The target was a DUF2007 domain-containing protein from Nitrososphaerota.

Target sequence: MEANQRVYHVTSGAQDLERILLSDDTASRANIVLKDAKLLLGREGYYIRIVGTEEQLRRVDELLREKARLVVGEELGQVIAKMREEDERALSGFGGIFTE

Starting binder sequence: SPEEEEKERLLLRNINHIKQIAKSAEEAIEEEKGKVSEKRYKKYLEALEEAVDYMEKLVRKAPEKFNKKKLIKIAVAFLKKKLL

Computed backbone of the complex, before any changes:
Amino acid sequence: MEANQRVYHVTSGAQDLERILLSDDTASRANIVLKDAKLLLGREGYYIRIVGTEEQLRRVDELLREKARLVVGEELGQVIAKMREEDERALSGFGGIFTE
Amino acid sequence: SPEEEEKERLLLRNINHIKQIAKSAEEAIEEEKGKVSEKRYKKYLEALEEAVDYMEKLVRKAPEKFNKKKLIKIAVAFLKKKLL
Repeated sequence: MEANQRVYHVTSGAQDLERILLSDDTASRANIVLKDAKLLLGREGYYIRIVGTEEQLRRVDELLREKARLVVGEELGQVIAKMREEDERALSGFGGIFTE
Repeated sequence: SPEEEEKERLLLRNINHIKQIAKSAEEAIEEEKGKVSEKRYKKYLEALEEAVDYMEKLVRKAPEKFNKKKLIKIAVAFLKKKLL
């Protein structure tokens, strides 16, 4: 079963966290997306969404522990839904390419 | 040097953007599975793989020249030329 993902929230230092994740051999292999939380849900800071294998997610959790808050519950659903809306806009950019 | 460190950081960021773009394109291709022939579906996947390789070559050569918006445009243009 697939949806191996986690979302973190950080109020400051998101660029430093991005660099840490993208520099790590294991974590960098996951799909890592940062979104301005103000633009997404009107909150301060950034959301970081990670999609990957169990190993990759475990490594991300180690790297972000005590530096970012794991998002759970209703907030998690809201963040995922908003990010999927933006993904649908990116998918529309491919409109007409993958059709018969 | 600080300049070389910045280029490495931009490279990592742009490789991540390529992964995000590829995932989005794969999702679009999967929406067409069952609606197009198996041969055409495979052609979509092969074209995407080629687009990813092409984008990776570009960003490795000059990472400071790219961002996500530019890479999306490159991917779309590449795929249109390959498939349309």

All structures and binding changes were computed by modelling each variant with the target, and none was measured.

## Mutant 1: L84H

L84H replaced the binder's terminal leucine, a loop residue that grazed target G96 and I97. With it introduced, predicted affinity held about steady, and the starting design remained the parent. The histidine found no stable partner, although binder I21 and A75 gained contact with target F94, and binder S24 with target L91. The leucine probably contributed little.

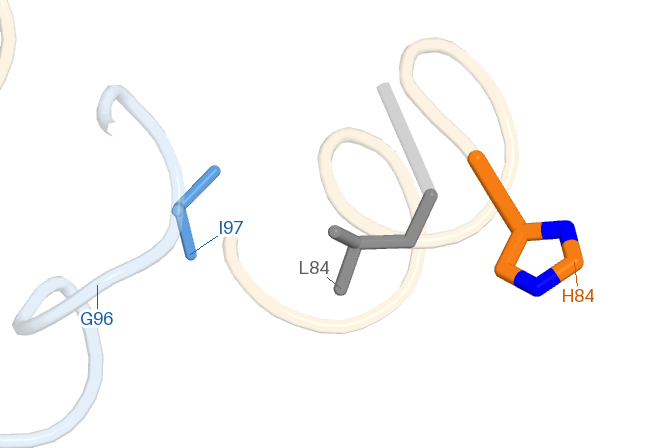
L84H beside target G96 and I97, with the old side chain gray, the new one orange and target residues blue. Each close-up shows one of several predicted models, with close polar atoms joined by dashes; the description keeps to bonds found in a majority of the models.

## Mutant 2: A25I

In the binder's first helix, A25I enlarged an alanine that lay against target F94 and F98. The change decreased predicted affinity and was dropped. The complex could not be modelled reliably, but a branched side chain may have been too bulky so near the two rings.

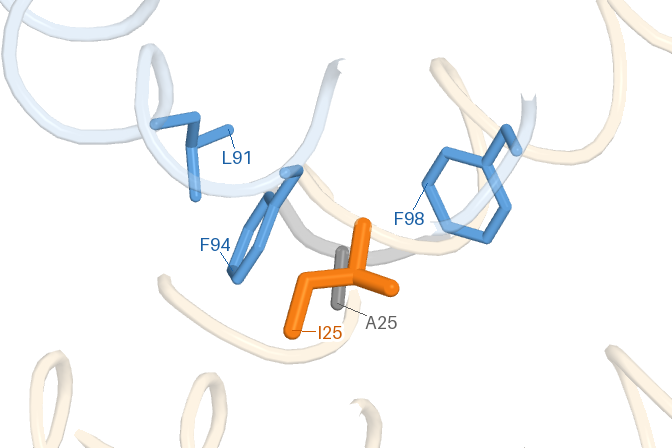
A25I with target L91, F94 and F98.

## Mutant 3: L12F

L12F put an aromatic ring in place of a first-helix leucine resting on target L22. The binder showed a loss in predicted affinity relative to the parent, so leucine stayed. No dependable structure emerged. Both side chains are hydrophobic, which suggests that size or shape mattered.

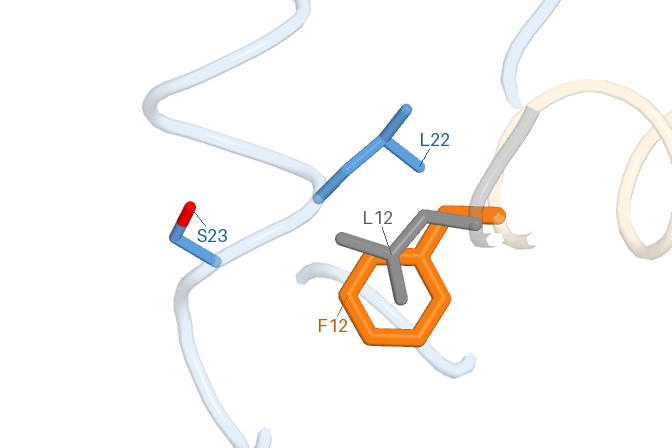
L12F with target L22 and S23.

## Mutant 4: I29Y

I29Y altered another first-helix residue in contact with target F98. Against the parent, modelled binding was weaker, and isoleucine was retained. The tyrosine's placement was uncertain, though its longer, polar-tipped side chain plausibly fitted poorly against the target ring.

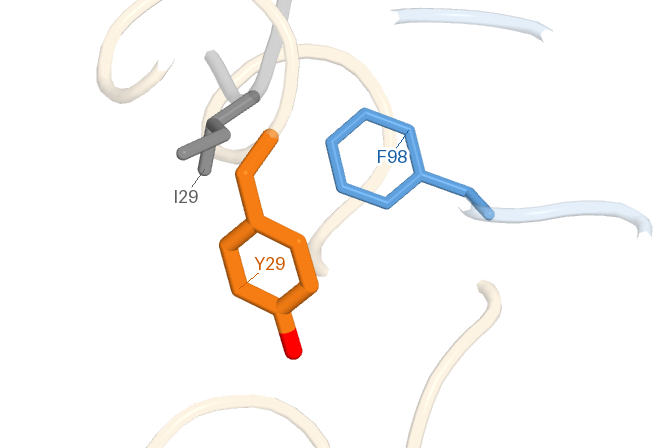
I29Y with target F98.

## Mutant 5: A25W

A25W placed the largest side chain where the binder's alanine met target F94 and F98. This pushed predicted binding downward and was discarded. Again there was no trustworthy arrangement to inspect. Together with A25I, the result suggested little room here for either aliphatic or aromatic bulk.

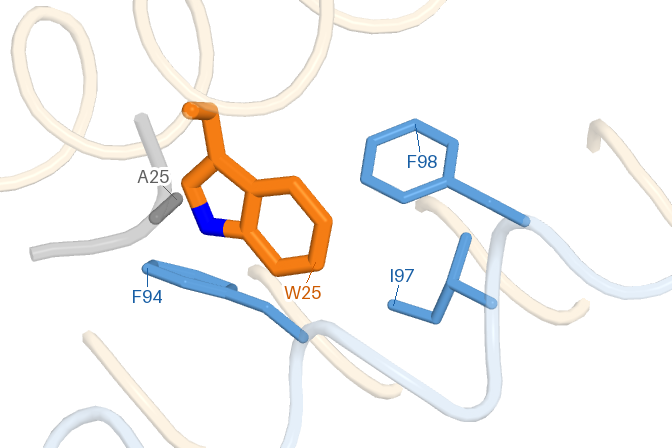
A25W with target F94, I97 and F98.

## Mutant 6: V76A

In the binder's third helix, V76A trimmed a valine touching target F94 and I97. The replacement had a roughly neutral influence on predicted binding, and the parent was kept. The valine's methyl groups may have been dispensable, but the modelled complex was too uncertain to show why.

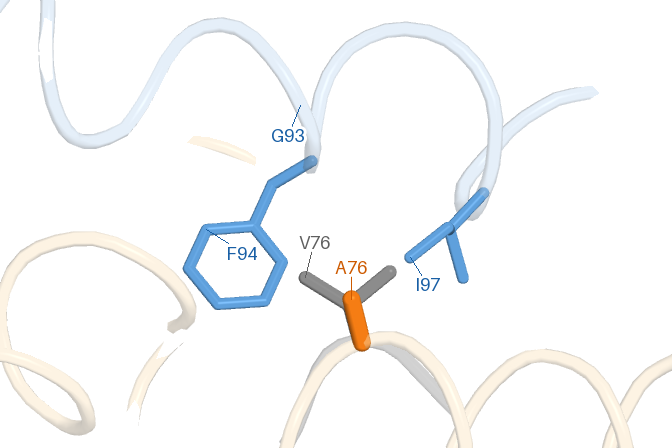
V76A with target G93, F94 and I97.

## Mutant 7: I21Y

I21Y enlarged a first-helix residue that only brushed target F94. With tyrosine introduced, computed affinity fell, and the mutant was set aside. The binder could not be placed with confidence, so no contacts explained the loss.

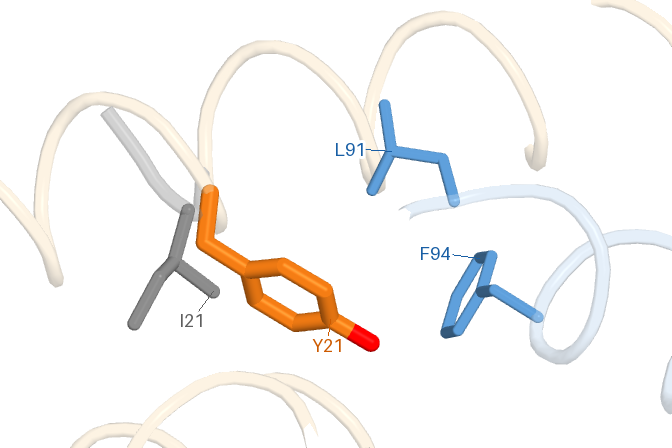
I21Y with target L91 and F94.

## Mutant 8: S37E

S37E added a negative charge to a binder loop, where serine had lightly touched target E100. The change did not appreciably alter predicted affinity and was not adopted. Two nearby carboxylates might repel, but the structure was too doubtful to tell whether they met.

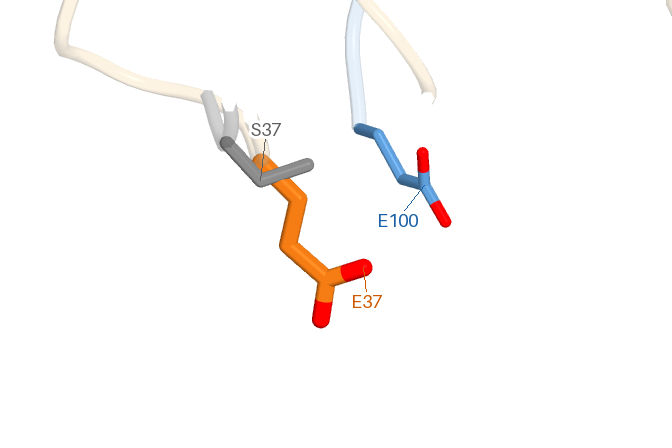
S37E with target E100.

## Mutant 9: R9Y

R9Y replaced a first-helix arginine in marginal contact with target R19. The binder showed a gain in predicted affinity, and this mutant became the parent. The tyrosine lay against target E18 and R19 and hydrogen-bonded to E18, while binder E6 gained a salt bridge to target R19. The ring probably gave those long side chains a surface to rest on, and removing a positive charge beside the target arginine may also have helped.

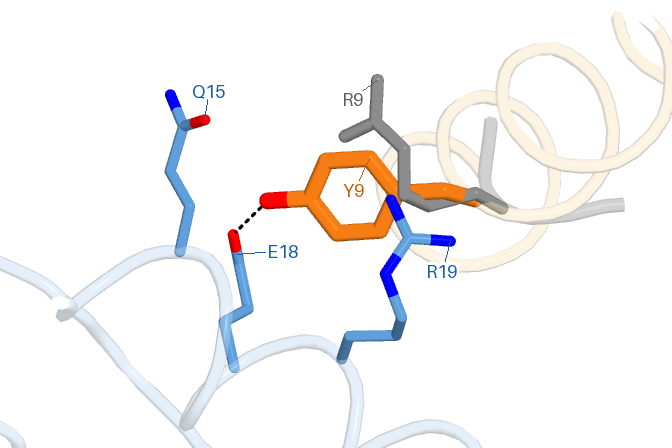
R9Y with target Q15, E18 and R19.

## Mutant 10: A28V

A28V added two methyl groups to a first-helix alanine adjoining target F98. Compared with the new parent, predicted binding was about equivalent, so alanine stayed. Valine reached target L91 and F94 as well as F98. There was apparently room for it, but the wider contact brought no clear benefit.

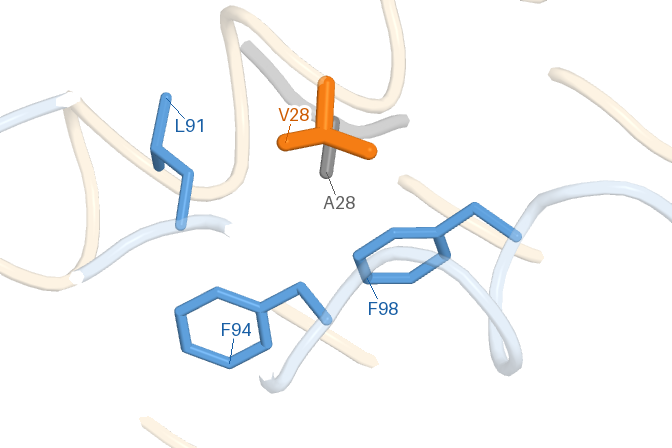
A28V with target L91, F94 and F98.

## Mutant 11: E5F

E5F replaced a first-helix glutamate that had made a backbone hydrogen bond to target R19. This drove computed binding downward, and the parent stood. The phenylalanine made no lasting contact with the target, so the replacement seemed to give up a polar interaction without finding a partner for the ring.

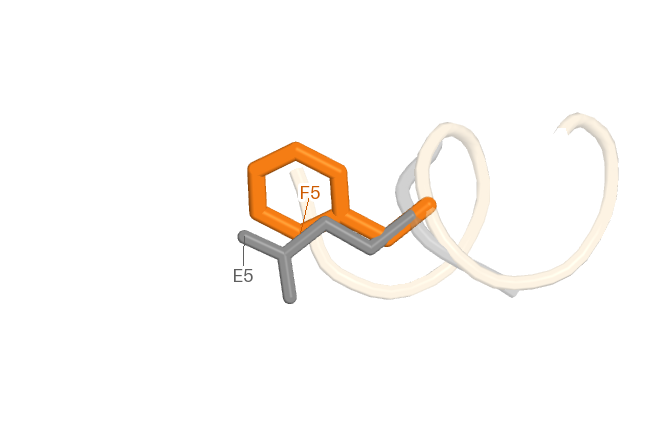
E5F, with no target residue close enough to be drawn.

## Mutant 12: I72F

I72F changed a third-helix isoleucine that had no consistent contact with the target. The replacement favored binding in the prediction and joined R9Y in the parent. The phenylalanine settled against target A90, G93 and F94. Alanine and glycine leave a shallow patch on a helix, which the longer, flat ring could probably cover where isoleucine fell short.

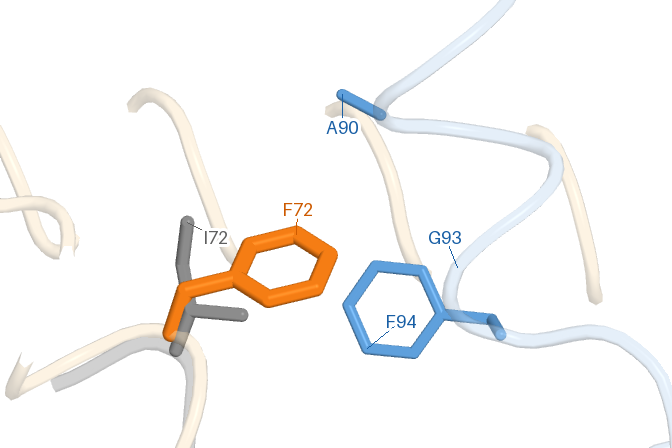
I72F with target A90, G93 and F94.

## Mutant 13: S24L

S24L replaced a first-helix serine at the fringe of target A90, L91 and F94. With leucine introduced, predicted affinity stayed about level, and the parent was unchanged. The leucine met target D87, and binder R13 gained a salt bridge to target E18. A charged aspartate likely offered the hydrophobic side chain little reward.

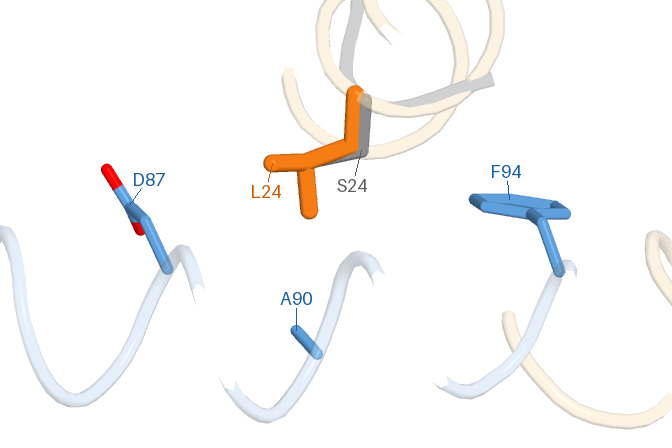
S24L with target D87, A90 and F94.

## Mutant 14: V36H

V36H altered a binder loop residue that, in this parent, had no persistent target contact. The change left modelled affinity essentially unaltered and was not kept. Histidine only skimmed target F98, T99 and E100, while binder E32 lost contact with target F98. These shifts may have been minor or offset each other.

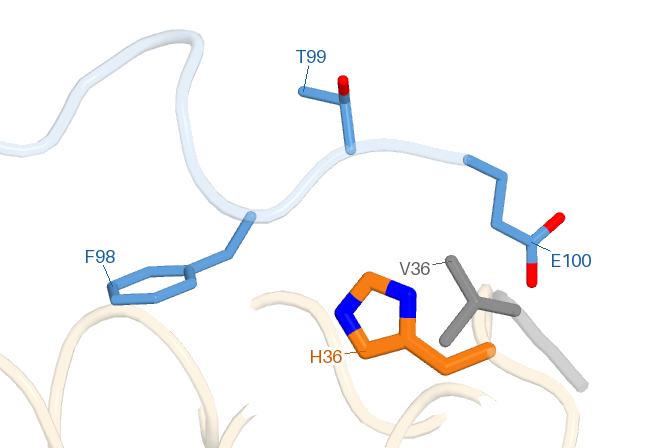
V36H with target F98, T99 and E100.

## Mutant 15: Y9N

Y9N removed the binder tyrosine that now lay along target Q15, E18 and R19 and hydrogen-bonded to E18. The binder lost predicted affinity relative to the parent, so tyrosine was retained. Asparagine touched only target R19, and the salt bridge from binder E6 to that residue disappeared. Binder R13 gained a salt bridge to target E18, and binder K23 a contact with target N31, but these apparently could not make up for the ring and its hydroxyl.

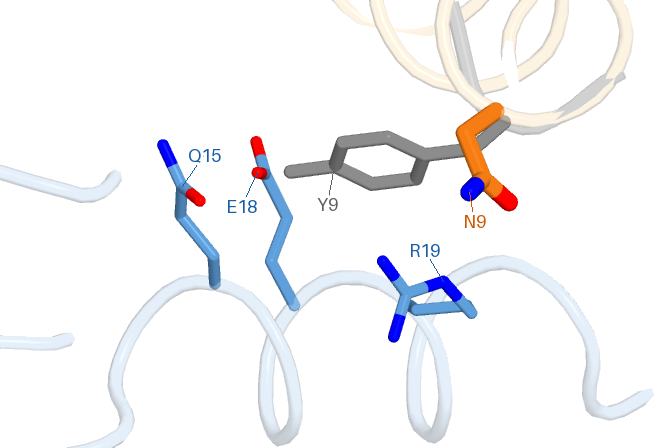
Y9N with target Q15, E18 and R19.

## Mutant 16: E32Q

E32Q neutralized a first-helix glutamate lying against target F98. Set beside the parent, the mutant was about equivalent in predicted binding, and glutamate stayed. Glutamine kept the same contact, suggesting that it depended more on shape than on charge.

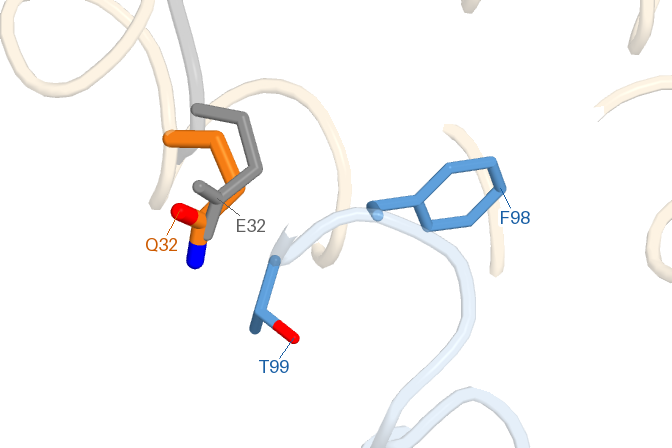
E32Q with target F98 and T99.

## Mutant 17: V76Y

V76Y enlarged the third-helix valine, which in this parent rested on target F94. This moved predicted binding downward and was rejected. Tyrosine contacted target I97 instead, while binder F72 lost target A90 and binder K80 lost target I97. Binder K68 also moved away from the like-charged target K35. Since alanine had seemed tolerable in an earlier parent, excess bulk disturbing the neighbors was the likelier cause.

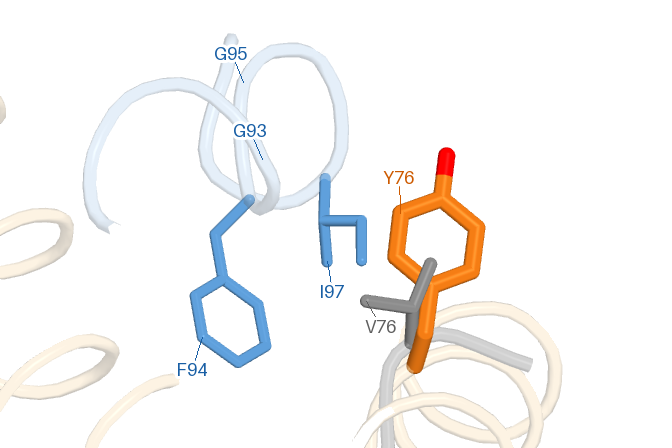
V76Y with target G93, F94, G95 and I97.

## Mutant 18: Y44N

In the binder's second helix, Y44N shortened a tyrosine that touched target F98 and hydrogen-bonded to its backbone. The replacement strongly favored predicted binding and was carried forward. Asparagine preserved both interactions. Binder R40 gained a hydrogen bond to the backbone of target I97, and binder E31 and V36 reached target L91 and T99, respectively, although binder L79 lost target I97. The smaller side chain may have let the target's terminal loop settle more closely against the binder.

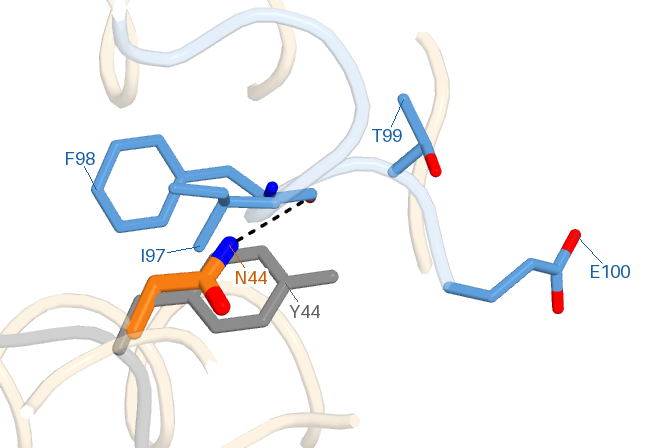
Y44N with target I97, F98, T99 and E100.

## The resulting design

The best design combined R9Y, I72F and Y44N, and was predicted to bind far better than the starting binder, with a confidently modelled interface.

Final binder sequence: SPEEEEKEYLLLRNINHIKQIAKSAEEAIEEEKGKVSEKRYKKNLEALEEAVDYMEKLVRKAPEKFNKKKLFKIAVAFLKKKLL

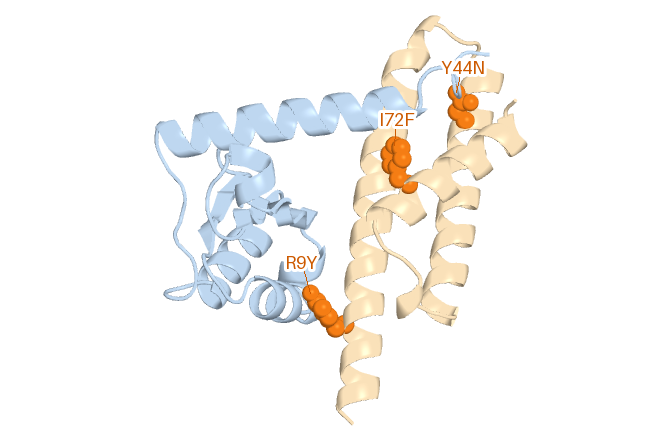
The whole final complex, with the target pale blue, the binder pale orange and the side chains changed by R9Y, Y44N and I72F as orange spheres.

## What the target wants from a binder

The predictions favored a binder that engaged two regions of the target. Around target E18, R19 and L22, they preferred tyrosine at binder position 9 to arginine or asparagine, probably because it offered both a broad surface and a hydrogen bond. Binder E6 paired with target R19, and leucine at binder position 12 suited target L22. Binder N16 and Q20 hydrogen-bonded to the backbone of target I32, though neither was varied.

In the second region, target F94 and F98 lay among the binder's hydrophobic A25, A28, I29, V76, L79 and L83. Here the predictions favored phenylalanine at binder position 72, reaching target A90, G93 and F94, and especially a compact hydrogen-bonding asparagine at position 44, beside the backbone of target F98.

They disfavored added bulk at binder positions 12, 21, 25, 29 and 76, and phenylalanine in place of binder E5. The replacements tried at binder positions 24, 28, 32, 36, 37 and 84 made little difference. Aromatic rings improved predicted binding where they reached target surface that the old residue had largely missed, and were best avoided where a smaller hydrophobic residue already sat against the target.